# A nanobody against the strand face of a bacterial UPF0262 family protein

The nanobody covers a patch of β-strands on a bacterial UPF0262 family protein, along with neighboring loops and a short stretch of helix. The surface mixes hydrophobic side chains with acidic and basic ones.

Target sequence: MIVKPKGCSAVTNTRQIASIEIIKDSKSALPEYLAREQAQALQNMQRCEEFTPYEDTSAPYDLKLGIEDHRLVIYIRNAEGQDLNTLVLALKPYRRIIQDYFLMLESYEQARQHATADKLEAIDMARRGIHNEGADLIQERLEGKIKMDHETARRFFTIICTLHKTHVKLA

Starting nanobody sequence: DVQLVESGGGVVQPGGSLRLSCVASGYTVSDLNMGWYRQAPGKEREKVAHILTNGRTNYADSAKGRFTISRDESKNTVYLQMNSLRPEDTAAYYCRALVWEVAVLYWGQGTLVTVSS

All structures and binding outcomes here come from computation, not measurement. Residues are numbered sequentially along each chain, not by an antibody scheme. Each variant mutates the template, meaning the best nanobody so far.

At the start, the binder's CDR3 lies across target I23, K24, K64 and Y75, its CDR2 meets target D83, and its framework Y37 hydrogen-bonds to target E68.

## The CDRs around target K24, Y75 and D83

The first variant changes L to Y at position 52 and A to I at position 103. L52 rests against target D83, while A103 sits against target E21 and K64 and pairs its backbone with that of target K24. The variant underperforms badly in silico. It has no reliable pose, so crowding by the larger side chains is only a possible explanation.

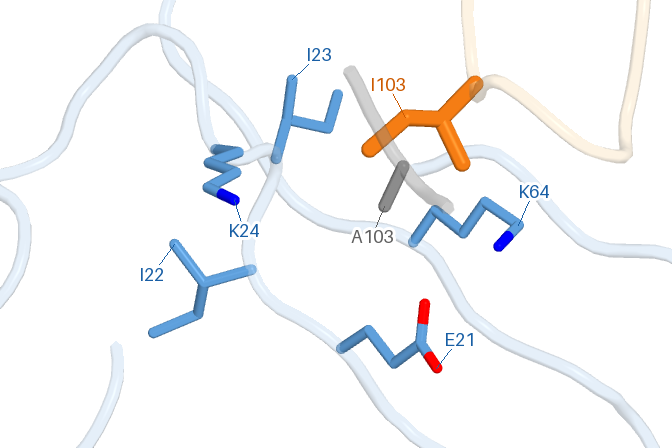
A to I at position 103, with the old side chain in gray, the new one in orange and target residues, including E21, K24 and K64, in blue. Here and below, any dashes link polar atoms that lie close in one sampled model; the discussion ignores those that don't recur across predictions.

Next come N to D at position 33 and H to W at position 50. N33 grazes target Y75, R77 and D83, and H50 just reaches Y75. This pair is predicted to bind worse, and its placement is uncertain. Aspartate may repel target D83, or tryptophan may be too bulky.

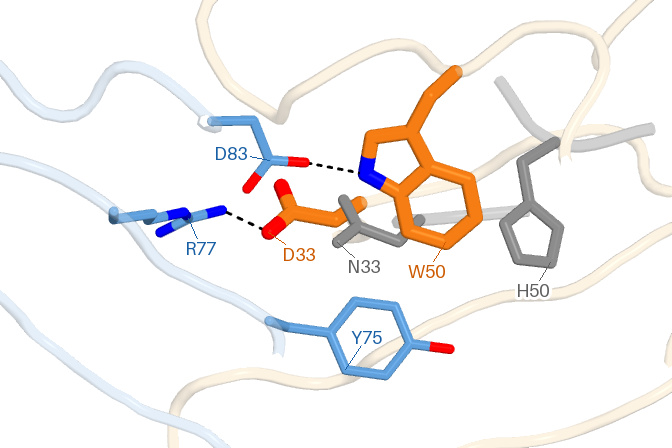
N to D at position 33 and H to W at position 50, near target Y75, R77 and D83.

In CDR3, V to D at position 104 accompanies L to Y at position 105. V104 lies against target K24, and L105 against target I23. The variant outperforms the starting design in silico and becomes the template. Both contacts persist, and Y105 adds packing with target D25 and a hydrogen bond to target E68. Elsewhere, binder E44 meets target H70 and binder R56 engages target N85. Tyrosine plausibly suits this mixed surface by adding a hydroxyl to a hydrophobic ring, while aspartate may complement the lysine's charge.

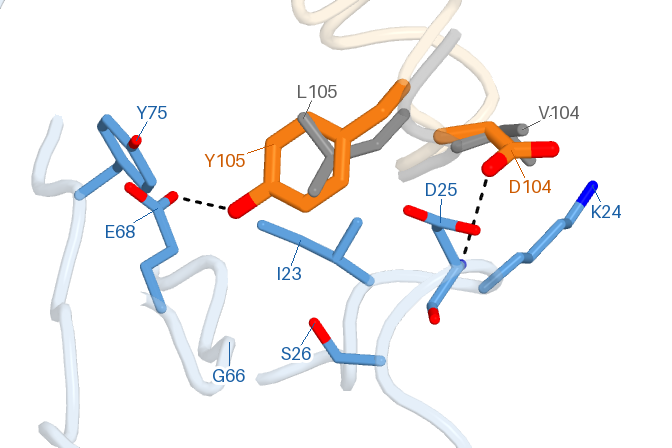
V to D at position 104 and L to Y at position 105, with target I23, K24, D25 and E68.

## CDR2 at the D83 loop and CDR3 over I23

L to Y at position 52 is now paired with T to L at position 53. L52 contacts target D83, to which T53 hydrogen-bonds through side chain and backbone. The combination is computed to be strongly unfavorable, with no dependable binding mode. Leucine lacks threonine's hydroxyl, a likely cost, though the tyrosine could also be responsible.

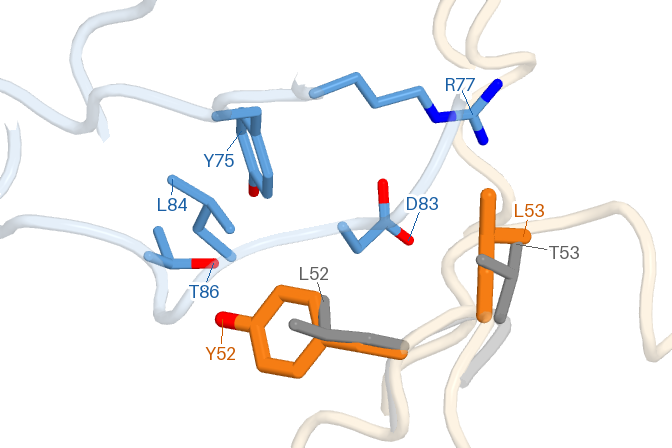
L to Y at position 52 and T to L at position 53, overlaid on the template's pose near target Y75 and D83.

Another variant takes L to I at position 98 and A to Y at position 103. L98 covers target I23 and Y75, and A103 adjoins target E21, K24 and K64. Predicted binding is far worse, and the model cannot place the nanobody with confidence. Both enlargements of position 103 accompany large losses, suggesting limited room, although neither is tested alone.

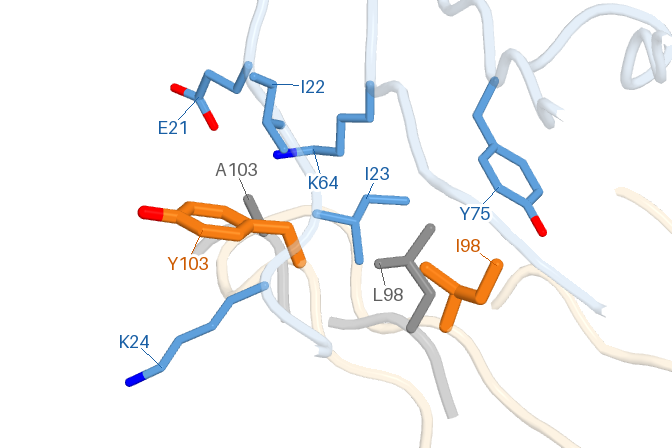
L to I at position 98 and A to Y at position 103, with target E21, I23, K64 and Y75.

L to Y at position 98 and Y to N at position 105 alter residues that share target I23. L98 also touches target Y75, while Y105 reaches target D25 and E68. In silico, the variant underperforms by a wide margin. No trustworthy pose emerges, but asparagine is probably too short to replace the ring, and tyrosine may overfill position 98.

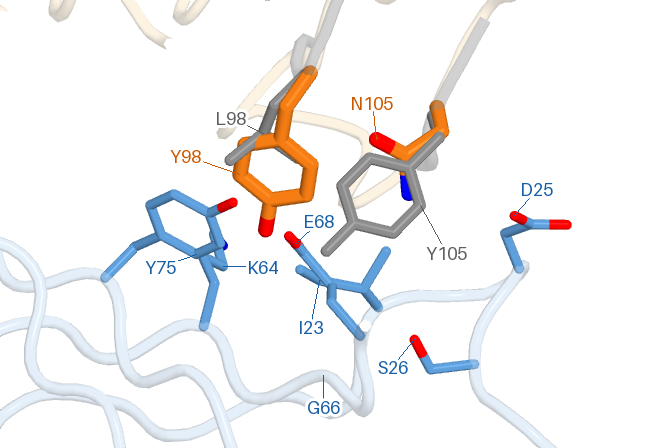
L to Y at position 98 and Y to N at position 105, overlaid on the template's pose near target I23, E68 and Y75.

Back in CDR2, L to H at position 52 comes with R to Q at position 56. L52 leans on target D83, while R56 forms a salt bridge with target E55 and both packs against and hydrogen-bonds to target N85. These mutations are computed to be highly unfavorable and leave the pose unresolved. Losing leucine's nonpolar surface, arginine's charge or both could account for this.

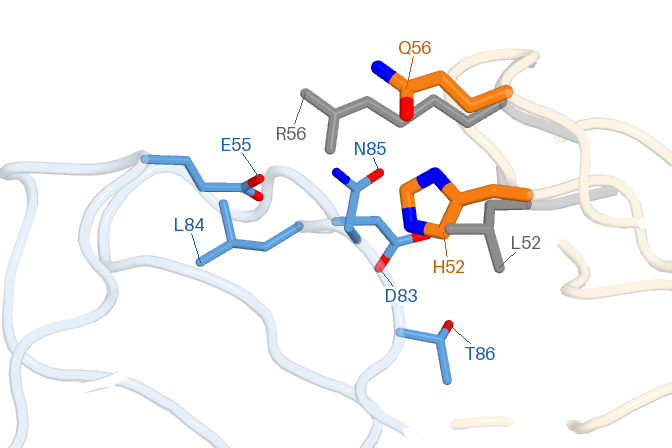
L to H at position 52 and R to Q at position 56, overlaid on the template's pose near target E55, D83 and N85.

The following variant has D to N at position 31 and R to Y at position 56. D31 only brushes target R77, and R56 engages target E55 and N85. It is predicted to bind better, and both mutations enter the template. Y56 keeps the packing on N85 without the salt bridge or hydrogen bond, N31 remains marginal, and binder N54 gains contact with target D83. The contacts do not clearly explain the gain, but the salt bridge appears dispensable here.

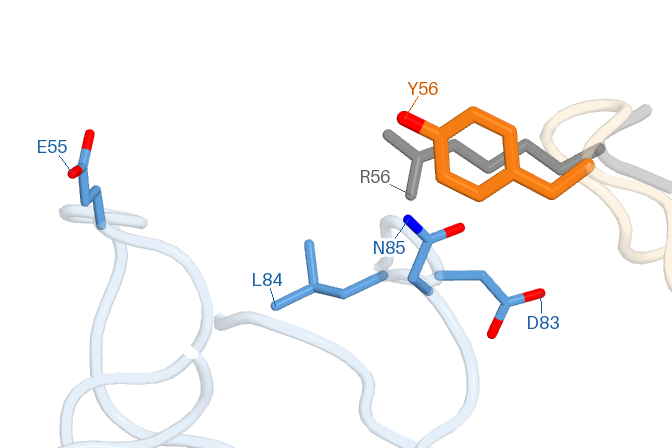
R to Y at position 56, beside target E55 and N85.

T to Y at position 53 is then combined with V to D at position 102. T53 hydrogen-bonds to target D83, and the backbone of V102 to target K24. The result falls far behind, underperforming in silico without a credible pose. Tyrosine's hydroxyl probably extends too far to substitute for threonine's, and aspartate might disturb CDR3.

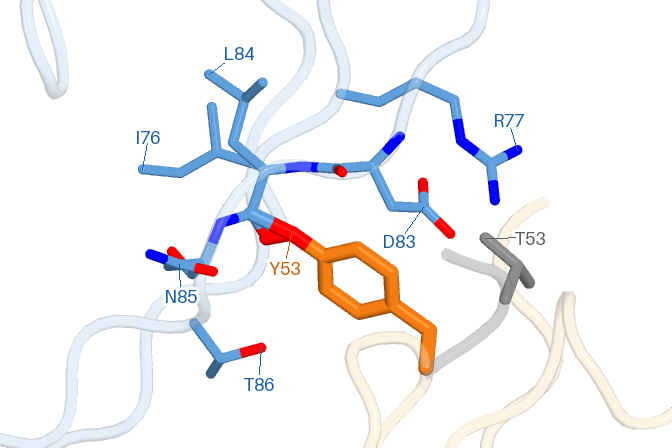
T to Y at position 53, near target R77, D83 and L84.

## The helix edge and the strands around Y75

D to V at position 104 and Y to L at position 105 restore the starting residues. In this template, D104 touches target K24 and hydrogen-bonds to the backbone of target D25, while Y105 contacts target I23, D25 and E68. The reversal is predicted to bind far worse. These positions retain only their packing on K24 and I23, and binder K47 loses its backbone hydrogen bond to target D69. This supports the value of the polar pair, without separating its members.

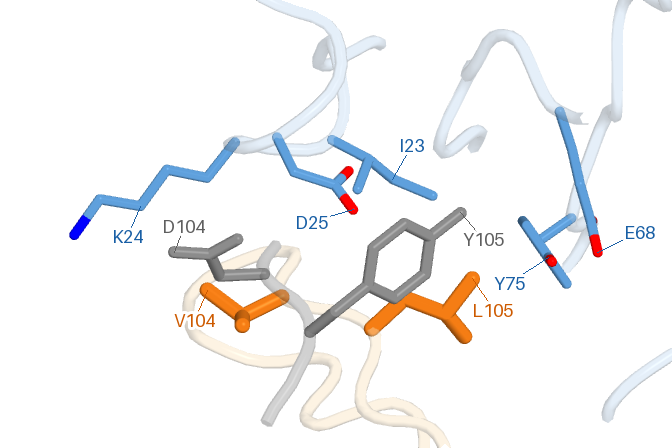
D to V at position 104 and Y to L at position 105, with target I23, K24, D25 and E68.

N to K at position 33 is tried with W to Y at position 100. N33 skims target Y75 and D83. W100 spreads over target D62, K64, Y75, I76 and R77, with its backbone hydrogen-bonded to K64. The pair is computed to be very unfavorable, and its docking is uncertain. A smaller ring may cover these strands poorly, though the lysine may contribute too.

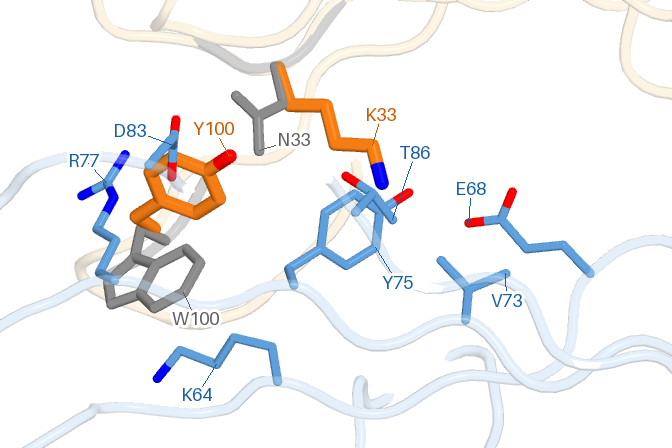
N to K at position 33 and W to Y at position 100, overlaid on the template's pose near target K64, Y75 and R77.

N to I at position 33 comes with Y to R at position 56. N33 has only glancing contact with target Y75 and D83, and Y56 lies on target N85. This variant outperforms the template in silico and replaces it. I33 packs against target Y75 and R56 recovers its bonds to target E55 and N85, although binder D104 loses its hydrogen bond to target D25. Hydrophobic contact with the aromatic ring is a plausible benefit, but it cannot be separated from the arginine's return.

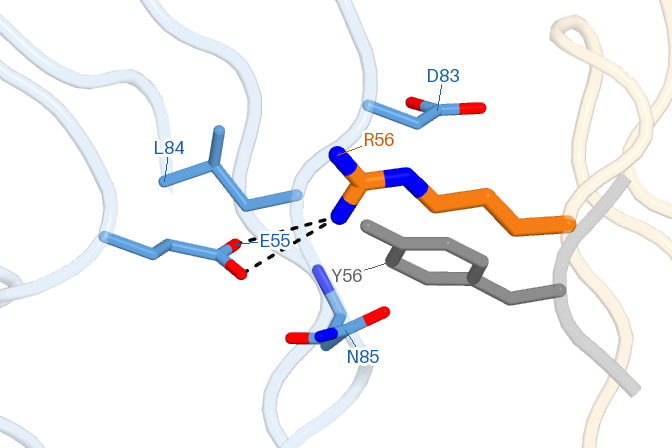
Y to R at position 56, beside target E55 and N85.

W to D at position 100 and V to D at position 102 make CDR3 more acidic. W100 spans the target strands around K64 and Y75, and V102 bonds through its backbone to target K24. Binding is predicted to be much worse, with no well-defined pose. Aspartate likely forfeits the broad indole packing and may be repelled by target D62.

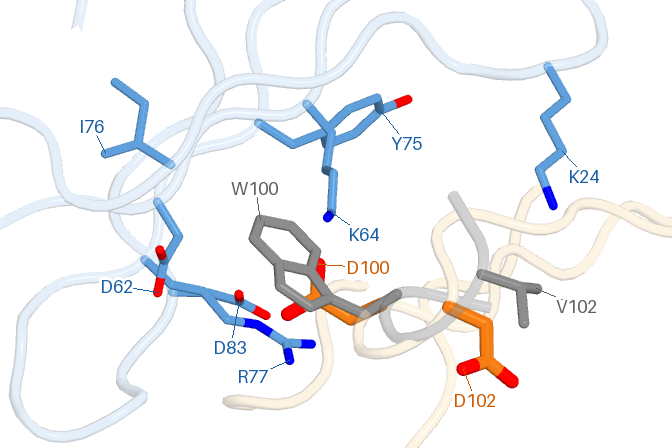
W to D at position 100 and V to D at position 102, overlaid on the template's pose near target K24, D62, K64 and Y75.

Another CDR3 variant carries R to N at position 96 and L to E at position 98. R96 forms a salt bridge with target E68 and a hydrogen bond with target Y75, and L98 rests on target I23 and Y75. It underperforms severely in silico and cannot be placed reliably. Removing E68's charge partner and putting a carboxylate on a hydrophobic patch are both likely costs.

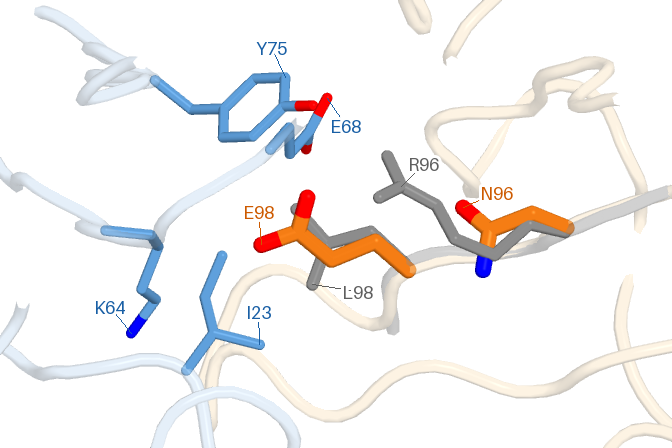
R to N at position 96 and L to E at position 98, overlaid on the template's pose near target I23, E68 and Y75.

I to R at position 33 and L to F at position 52 replace residues that both touch target Y75, with L52 also on target D83. The change is computed to be unfavorable, so the template stays. R33 keeps Y75, forms a salt bridge with D83 and hydrogen-bonds to target T86 and the L84 backbone. F52 trades Y75 for target N85. Binder T53 and Y105 gain contacts, but binder E44, K47 and H50 lose hydrogen bonds to target H70, D69 and T86, respectively. The larger residues may shift the nanobody, so that local gains cost contacts elsewhere.

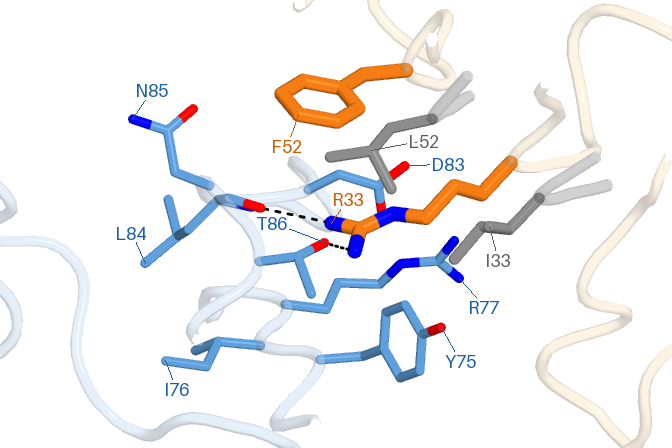
I to R at position 33 and L to F at position 52, with target Y75, D83, N85 and T86.

## The whole interface

The best design carries D to N at position 31, N to I at position 33, V to D at position 104 and L to Y at position 105. It has a confidently modelled interface and is predicted to bind far better than the start.

Final nanobody sequence: DVQLVESGGGVVQPGGSLRLSCVASGYTVSNLIMGWYRQAPGKEREKVAHILTNGRTNYADSAKGRFTISRDESKNTVYLQMNSLRPEDTAAYYCRALVWEVADYYWGQGTLVTVSS

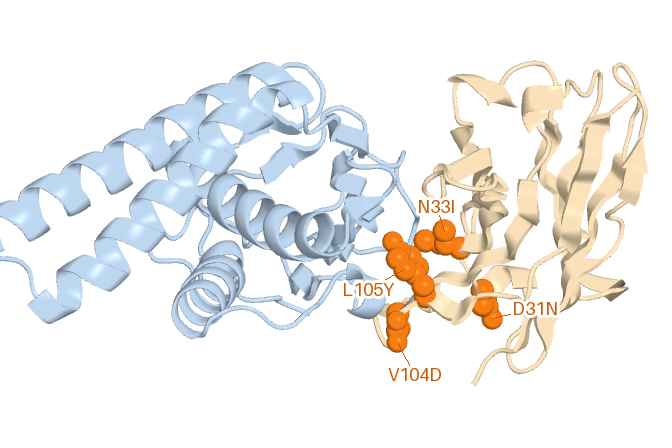
The final complex, with the target in pale blue, the binder in pale orange and side chains that differ from the start as orange spheres.

The predictions favor hydrophobic cover over target I23 and Y75, supplied by binder I33, L52, L98 and the broad ring of W100. Around it they favor polar partners: binder Y37, R96 and Y105 for target E68, and the small hydroxyl side chain of T53 for target D83. Binder V102 and a small A103 hold target K24 through their backbones. The binder's D104 and Y105 pair has the firmest support, having been tested in both directions, while position 56 accommodates arginine or tyrosine.

The predictions argue against rings at binder position 52, bulk at 53 or 103, charge at 33, and replacing R96, L98 or W100. Because every mutation comes with a partner, these single-position preferences remain inferences.